# A nanobody against an Actinomycetota thioredoxin family protein

The site on this thioredoxin family protein from Actinomycetota posed a problem of mixed chemistry. Alanines and glycines offered little side chain to grip, while the glutamates and arginines among them would be costly to strip of water without polar partners. All structures and changes in binding described here came from computation, and none was checked by measurement.

Target: MGRFGATQAPRVVLYKAEGCHLCGRAKAQLAELRDELGFELVEIAIDSDPELESRYRELIPVVEIDGERVCTYYVQPEPFRRKLAAAQAAAETTGL

Starting nanobody: QVQLQESGGGLVQAGGSLRLSCAASGSISSRNARTWYRQAPGKQREWVATMAFNGGPIYASSVEGRFTLSRDNAKNTVYLQMNSLKPEDTAVYYCNLVSGGLMYWGQGTQVTVSS

Here is the predicted structure of the unmutated complex.
């Protein structure tokens, strides 16, 4: 029996900081990919969170899909699409 | 609401060809990508190919060169042309679309490749 209805799409998180030129470029690329692929994009500024600054300060922009890091500094569209597709494939483990 | 309907599955000998169709209806954008997955018995679902709106189609390495995606926008349908089929391609093939933060799936169509 096939699936009827819908399940939640993977969440993509962009970690960024104020004044980060590369973060702006990554955001623009992710917005285009979101319009195409349909994921939820969440932006998190690290500036006011000491734990996030400690973890990400030297790596931003950082892109994660469902908590797994997929890009740092630059978004590479094809690797991103492949990793998103893998996350989407796995999304039904709990629904079966 | 989005509905997806896969069709075109069947039984074919190794080396043969099949064309799968994924028709979409309901509240969708022509910009939504359409993705094919497959699941063989006892295995995890795996990605096969994505028809992106921009950047063209992309394929898993296991099918590249043998499978080809195409699109008919007037019919809101994506096709998966499967050539040089192998027994390892035997699986239920699912079509997927993501819109508004939700993943929509079709019912699946069985492809069986006999040696």

Numbering runs sequentially along each chain, without an antibody scheme. Initially, the nanobody's CDR3 followed the target's Ala6 to Pro10, CDR1 and CDR2 met the helix end at target Glu36, and CDR2 and the framework rested on the helix carrying target Arg81 to Ala89. Each mutant was built from the best design so far, the incumbent. All swaps were in the binder.

## 1. Leu102Pro and Met103Ile

Set against the incumbent, the CDR3 mutant Leu102Pro/Met103Ile was predicted to bind less well. Leu102 had rested on target Ala6, while Met103 had hydrogen-bonded backbone to backbone with target Thr7 and packed against Ala9, Pro10, Gln88 and Ala91. The mutant could not be placed reliably. Proline beside a β-branched residue may have distorted this stretch.

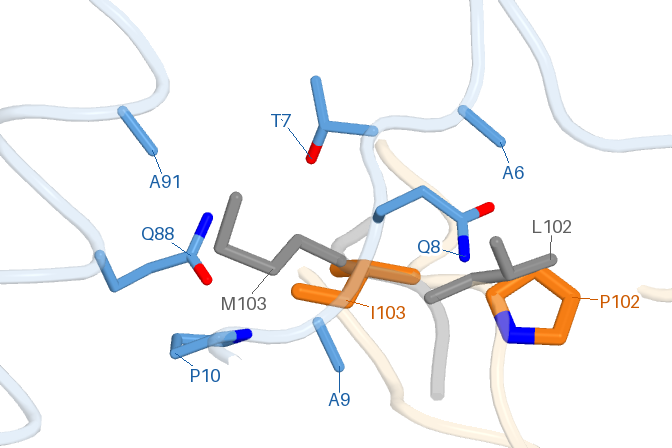
Leu102Pro and Met103Ile near target Ala6 to Pro10 and Gln88, with old side chains gray, new ones orange and target residues blue. Throughout, dashed lines are the polar contacts of just the one model drawn; the discussion ignores those that don't recur across predictions.

## 2. Tyr59Glu and Gly101Arg

With Tyr59Glu in CDR2 and Gly101Arg in CDR3, the modelled complex stayed about as strong. Arg101 kept the backbone pairing with target Ala9 and added a salt bridge to Glu40, and binder Trp105 gained hydrogen bonds to target Gly5 and Thr7. Position 59, however, lost its backbone bond to target Arg82. Gains and losses may have cancelled.

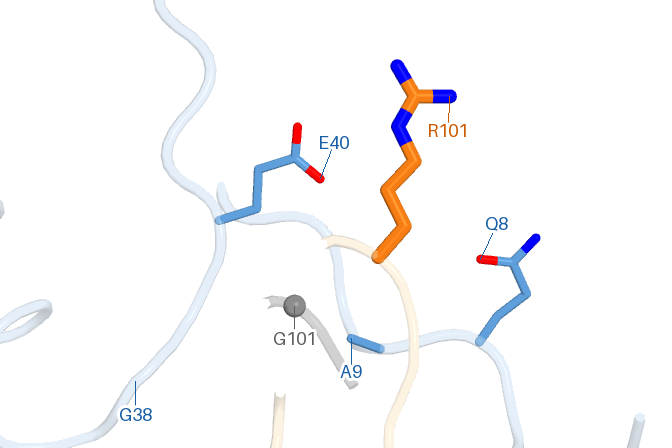
Gly101Arg beside target Gln8, Ala9, Gly38 and Glu40.

## 3. Ala52Gly and Gly101Leu

For this binder, Ala52Gly in CDR2 with Gly101Leu in CDR3 helped predicted binding. Leu101 retained the bond to target Ala9, added one from its backbone to Gln8, and packed on Glu40, whose methylenes can accommodate a nonpolar neighbor. Position 52 gave up most of its contact with target Glu36, and binder Met103 left target Ala91. Neither swap could be credited alone; both were carried forward.

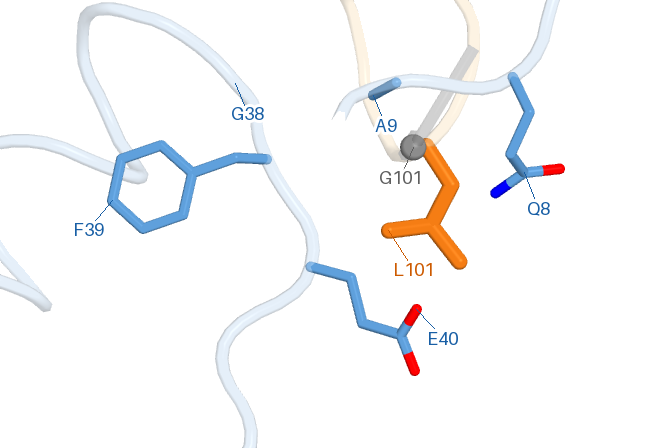
Gly101Leu with target Gln8, Ala9 and Gly38 to Glu40.

## 4. Val98Ile and Leu102Ile

Val98Ile plus Leu102Ile, both in CDR3, came out worse than the incumbent in the prediction. The longer Ile98 kept valine's contact with target Gly38 and also reached Gln88. Position 102 lost its packing on target Ala6 and only grazed Thr7 and Gln8. With contact gained at one position and lost at the other, the cause was unclear.

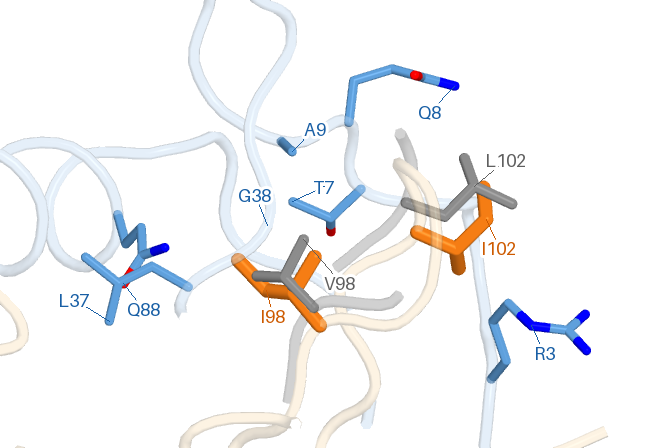
Val98Ile and Leu102Ile among target Thr7 to Ala9, Gly38 and Gln88.

## 5. Leu102Ile and Met103Ala

The CDR3 mutant Leu102Ile/Met103Ala was computed to bind better than the incumbent, and replaced it. Ile102 touched the target only lightly. Ala103 kept the backbone pairing with target Thr7 but shed methionine's packing on Thr7, Ala9, Pro10 and Gln88. Binder Tyr37 also lost its bond to target Gln88, and binder Tyr104 its contact with Ala6. These losses did not explain the gain, though a smaller residue at 103 may have eased crowding.

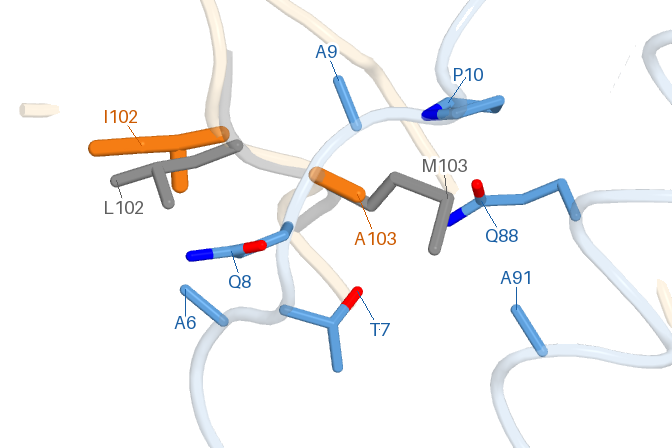
Leu102Ile and Met103Ala near target Ala6 to Pro10, Gln88 and Ala91.

## 6. Phe53Glu and Gly55Ser

After the CDR2 swaps Phe53Glu and Gly55Ser, the complex was expected to hold much as before. Position 53 kept its backbone bond to target Glu36 but, like binder Ala33, stopped packing on it. Ser55 bonded to Glu36 through both backbone and hydroxyl, where glycine had hardly reached. That may have offset the lost packing and the meeting of like charges.

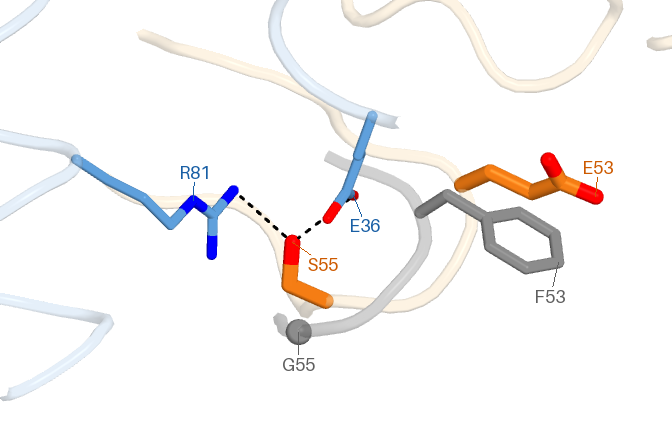
Phe53Glu and Gly55Ser beside target Glu36 and Arg81.

## 7. Arg31Lys and Ala103Pro

Arg31Lys in CDR1 with Ala103Pro in CDR3 severely hindered predicted binding. Position 31 stayed peripheral. Pro103 packed on target Thr7 and Gln8 but lost the backbone bond to Thr7, and binder Trp105 lost its bonds to Gly5 and Thr7. Binder Ala33 left target Leu37, although Leu101 gained target Phe39. Proline has no amide hydrogen to donate, making it the likelier cause.

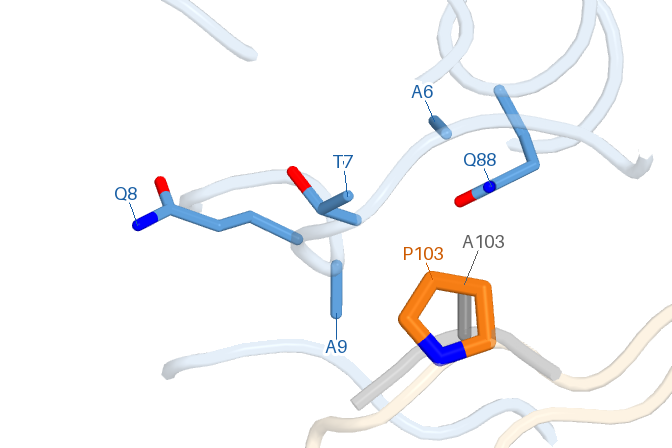
Ala103Pro against target Ala6 to Ala9 and Gln88.

## 8. Ile102Leu and Ala103Ser

The calculation rated Ile102Leu with Ala103Ser, both in CDR3, level with the incumbent. Position 102 remained marginal, while Ser103 preserved the pairing with target Thr7 and bonded to Gln88. Binder Val98 and Tyr104 picked up target Pro10 and Ala6, respectively, and binder Phe53 stopped packing on Glu36. A small polar residue apparently fitted at 103, without a net reward.

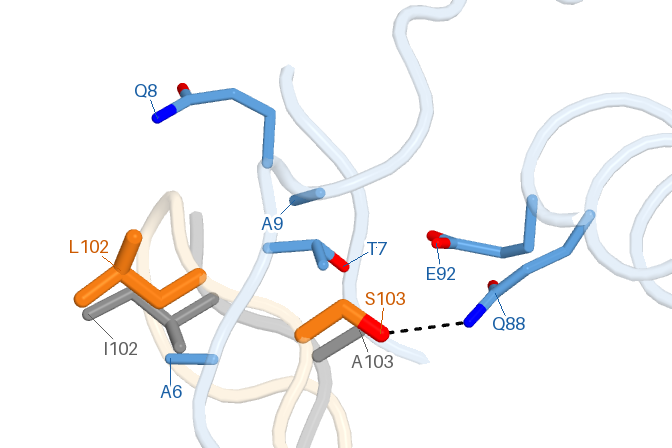
Ile102Leu and Ala103Ser near target Ala6 to Ala9, Gln88 and Glu92.

## 9. Phe53Lys and Leu101Gly

The mutant with Phe53Lys in CDR2 and Leu101Gly in CDR3 was indistinguishable from the incumbent in predicted binding. Lys53 bonded to and packed on target Glu36 as phenylalanine had. Gly101 lost the packing on target Glu40 but paired its backbone with Gly38 as well as Ala9. Binder Ala103 and Tyr104 gained packing, while binder Ala33 and Asn54 lost contacts around the helix end. Leucine therefore seemed dispensable at 101, at least alongside Lys53.

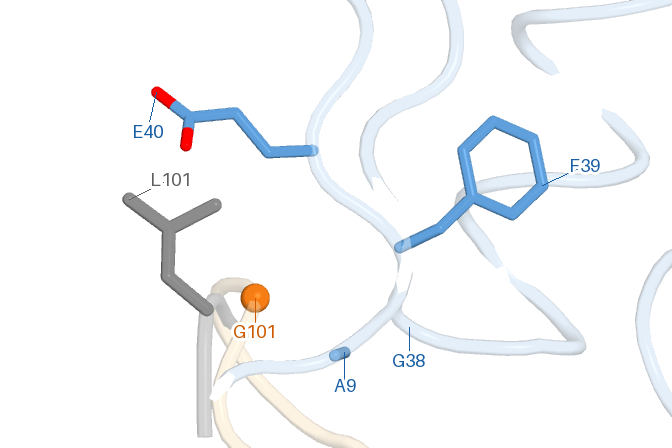
Leu101Gly beside target Ala9 and Gly38 to Glu40.

## 10. Gly100Pro and Ile102Glu

Owing to Gly100Pro and Ile102Glu in CDR3, the modelled complex weakened greatly. Both original residues had merely brushed the target, around Ala9, and the mutant had no dependable pose. Proline may have forbidden a conformation the loop needed, although the new charge could also have contributed.

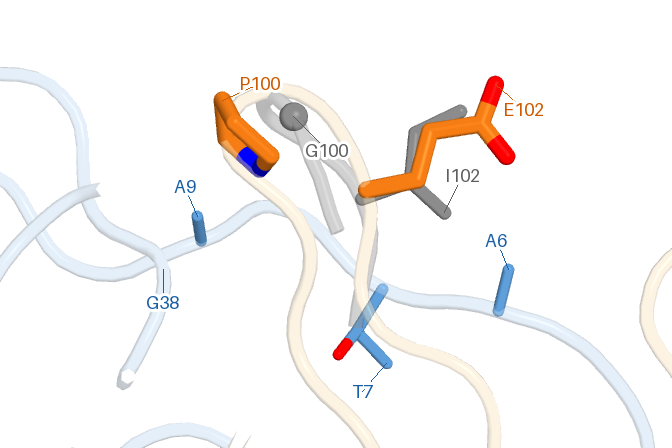
Gly100Pro and Ile102Glu overlaid on the incumbent's pose, with target Ala6, Thr7, Ala9 and Gly38.

## 11. Thr50Ile and Phe53Ser

The CDR2 pair Thr50Ile and Phe53Ser improved predicted binding, and both swaps were kept. Threonine had scarcely reached target Ala85, whereas Ile50 packed on it and on Arg81, and binder Trp47 gained target Ala86. Ser53 kept the backbone bond to target Glu36 without the ring's packing. Isoleucine plausibly suited the nonpolar patch formed by alanine and the arginine's methylenes.

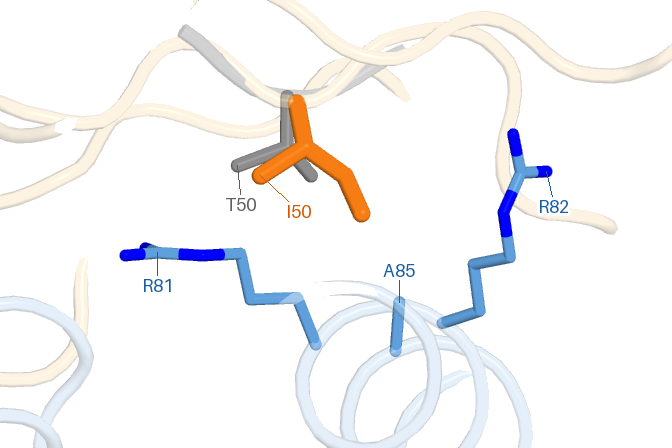
Thr50Ile against target Arg81, Arg82 and Ala85.

## 12. Arg31Gly and Ala33Glu

Arg31Gly with Ala33Glu, both in CDR1, was computed to be far worse than the incumbent. Arg31 had been peripheral, but Ala33 had paired its backbone with target Glu36 and packed on Glu36 and Leu37. No convincing pose remained. A larger, negative residue probably fitted poorly at this acidic helix end, though Gly31 might also have loosened the loop.

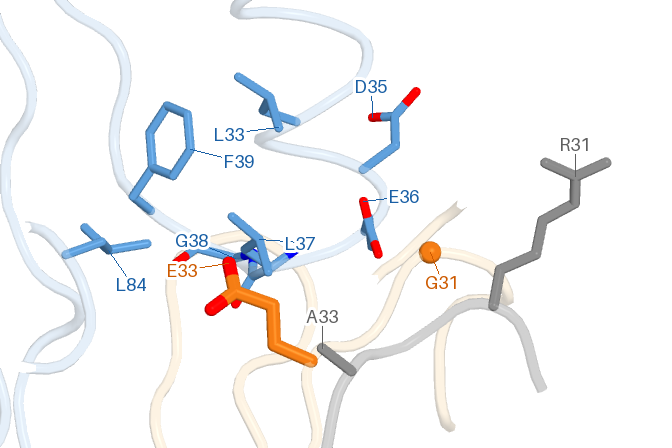
Arg31Gly and Ala33Glu overlaid on the incumbent's pose, near target Asp35 to Phe39.

## 13. Ser53Thr and Tyr104Asp

Compared with the incumbent, the mutant with Ser53Thr in CDR2 and Tyr104Asp in CDR3 had far poorer predicted binding. Ser53 had bonded through its backbone to target Glu36, and Tyr104 had only skimmed target Gly5. The mutant's placement was uncertain, and those contacts explained little. Since position 53 had accepted very different residues, suspicion fell on losing the tyrosine.

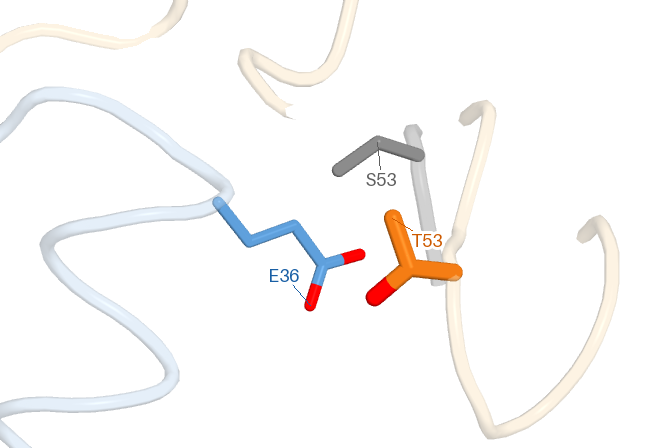
Ser53Thr beside target Glu36.

## 14. Val98Asn and Tyr104Pro

Val98Asn and Tyr104Pro in CDR3 left the modelled complex much weaker. Val98 had packed on target Ala9 and Gly38, and Tyr104 had sat between binder residues that bonded to the target's backbone. Again no trustworthy pose emerged. A polar amide in a nonpolar spot, a proline in that run of backbone, or both could have been responsible.

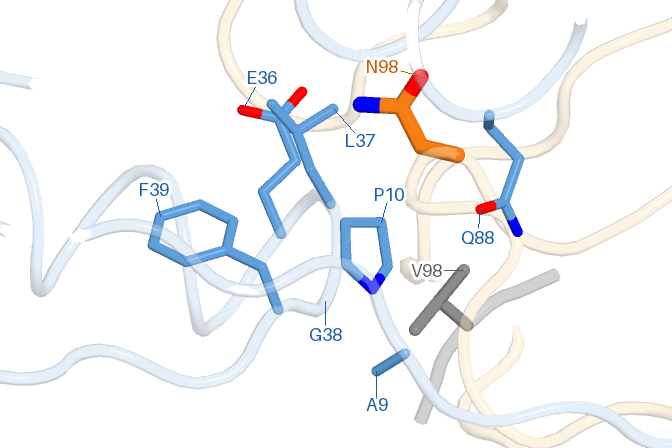
Val98Asn overlaid on the incumbent's pose, with target Ala9, Pro10, Glu36 to Phe39 and Gln88.

## 15. Ile50Thr and Ile102Leu

Together, Ile50Thr in CDR2 and Ile102Leu in CDR3 hindered predicted binding. Thr50 lost the packing on target Arg81 and Ala85, binder Trp47 left Ala86, and binder Arg45 lost a bond to the Ala91 backbone. New packing by binder Tyr104 and Trp105 did not compensate. Leu102 remained marginal and had been tolerated in mutant 8, which pointed to position 50.

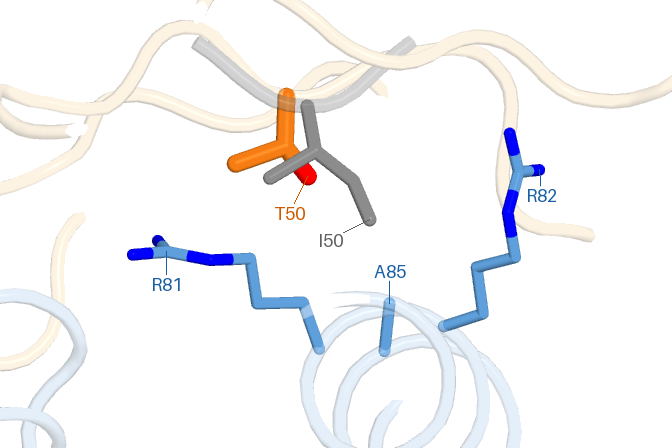
Ile50Thr beside target Arg81, Arg82 and Ala85.

## 16. Arg31Ile and Val98Ile

Arg31Ile in CDR1 with Val98Ile in CDR3 was predicted to outperform the incumbent, and took its place. Ile31 made no lasting contact, but binder Asn32 now bonded to the backbone of target Asp35 and packed on Leu37 and Gly38. Binder Ala33 and Ser53 lost their bonds to Glu36. Ile98 kept target Gly38 and exchanged Ala9 for Pro10. CDR1 seemed to have reseated itself. Given mutant 4, any benefit from Ile98 probably depended on its surroundings, such as the now smaller residue at 103.

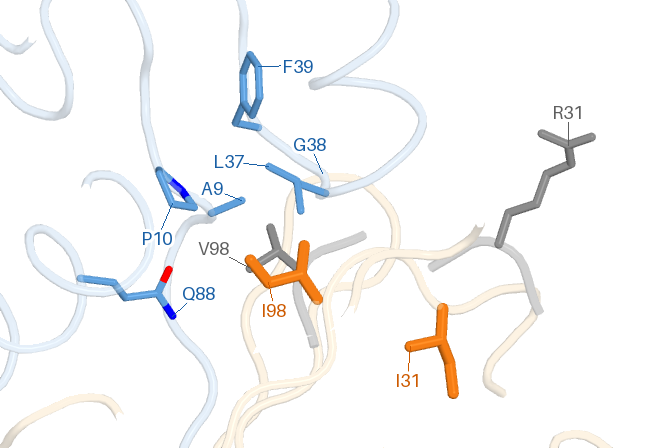
Arg31Ile and Val98Ile with target Ala9, Pro10, Leu37 to Phe39 and Gln88.

## 17. Gly56Arg and Tyr59Ile

Gly56Arg and Tyr59Ile, both in CDR2, gave predicted binding that matched the incumbent's. Neither glycine nor arginine at 56 engaged the target. Ile59 lost the backbone bond to target Arg82 and only brushed it, while binder Trp105 gained target Thr93. This edge of the interface appeared tolerant.

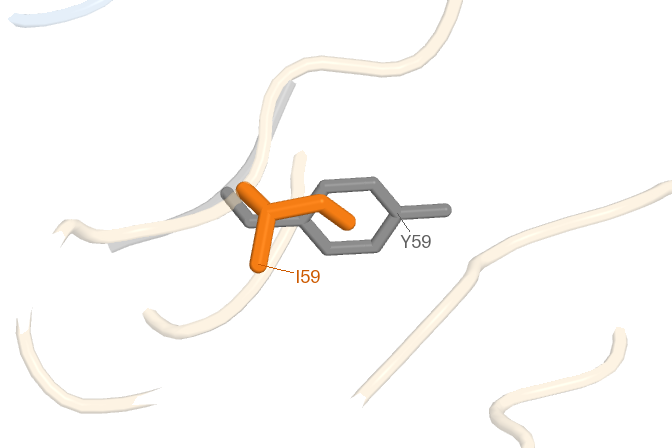
Tyr59Ile, with no target residue close enough to draw.

## 18. Tyr59Ile and Gly100Arg

With Tyr59Ile in CDR2 and Gly100Arg in CDR3, the computed strength of the complex was essentially unchanged. This time Ile59 kept the backbone bond to target Arg82, so that bond did not require tyrosine. Arg100 lost glycine's faint contact with target Ala9 and Gly38, while binder Ile98 gained Ala9. Position 100 apparently had room for a large, flexible residue.

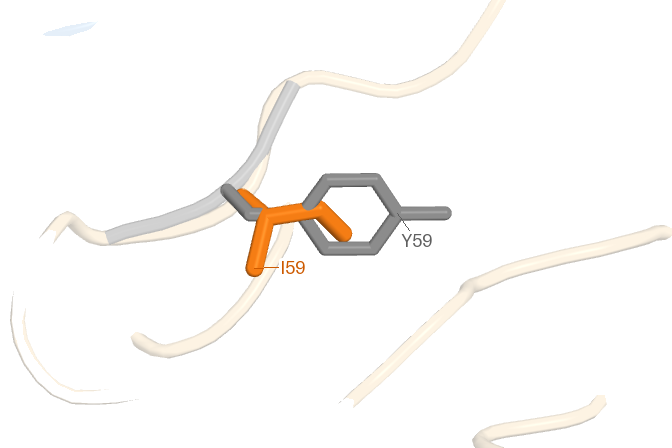
Tyr59Ile in this mutant, with no target residue within drawing range.

## The final design and what the target favored

Mutant 16 was the overall best, with a confidently modelled interface and far better predicted binding than the start. It carried Arg31Ile, Thr50Ile, Ala52Gly, Phe53Ser, Val98Ile, Gly101Leu, Leu102Ile and Met103Ala.

Final nanobody: QVQLQESGGGLVQAGGSLRLSCAASGSISSINARTWYRQAPGKQREWVAIMGSNGGPIYASSVEGRFTLSRDNAKNTVYLQMNSLKPEDTAVYYCNLISGLIAYWGQGTQVTVSS

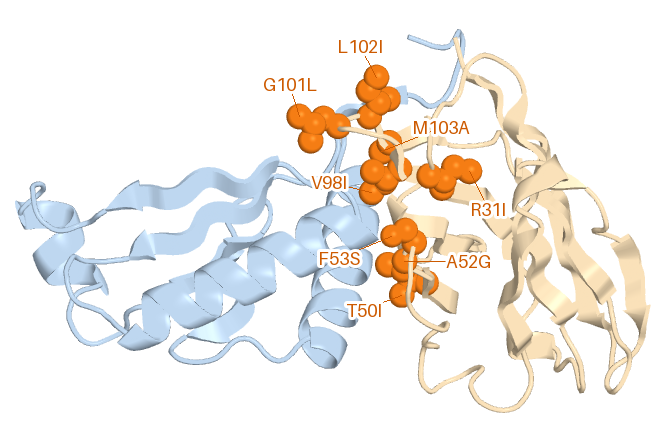
The final complex, with the target pale blue, the binder pale orange and side chains that differ from the start as orange spheres.

The predictions favored a binder that paired with the target's backbone. Binder Leu101, Ala103 and Trp105 bonded to target Ala9, Thr7 and Gly5, respectively. At the helix end, binder Asn32 and Ala33 held target Asp35 and Leu37, and the final model again showed Ser53 bonded to Glu36. Positions 53 and 101 accepted varied side chains, as did the peripheral 59, while 103 did well with a small one, alanine or serine.

Nonpolar packing supplied much of the rest. The models favored isoleucine at binder position 50, against target Ala85 and supported by binder Trp47, Tyr37 and Ile58 along the same helix. They also favored valine or isoleucine at 98, against target Gly38.

Every mutant with proline at 100, 102, 103 or 104 was predicted to bind less well, as were those that put glutamate at 33 or 102, put asparagine at 98, or replaced Tyr104. Because the swaps came in pairs, these cautions remained inferences. Added charges brought no net predicted gain, even with a salt bridge to target Glu40. Overall, the predictions favored intact backbone pairing, small residues at 33 and 103, and compact nonpolar side chains at 50 and 98.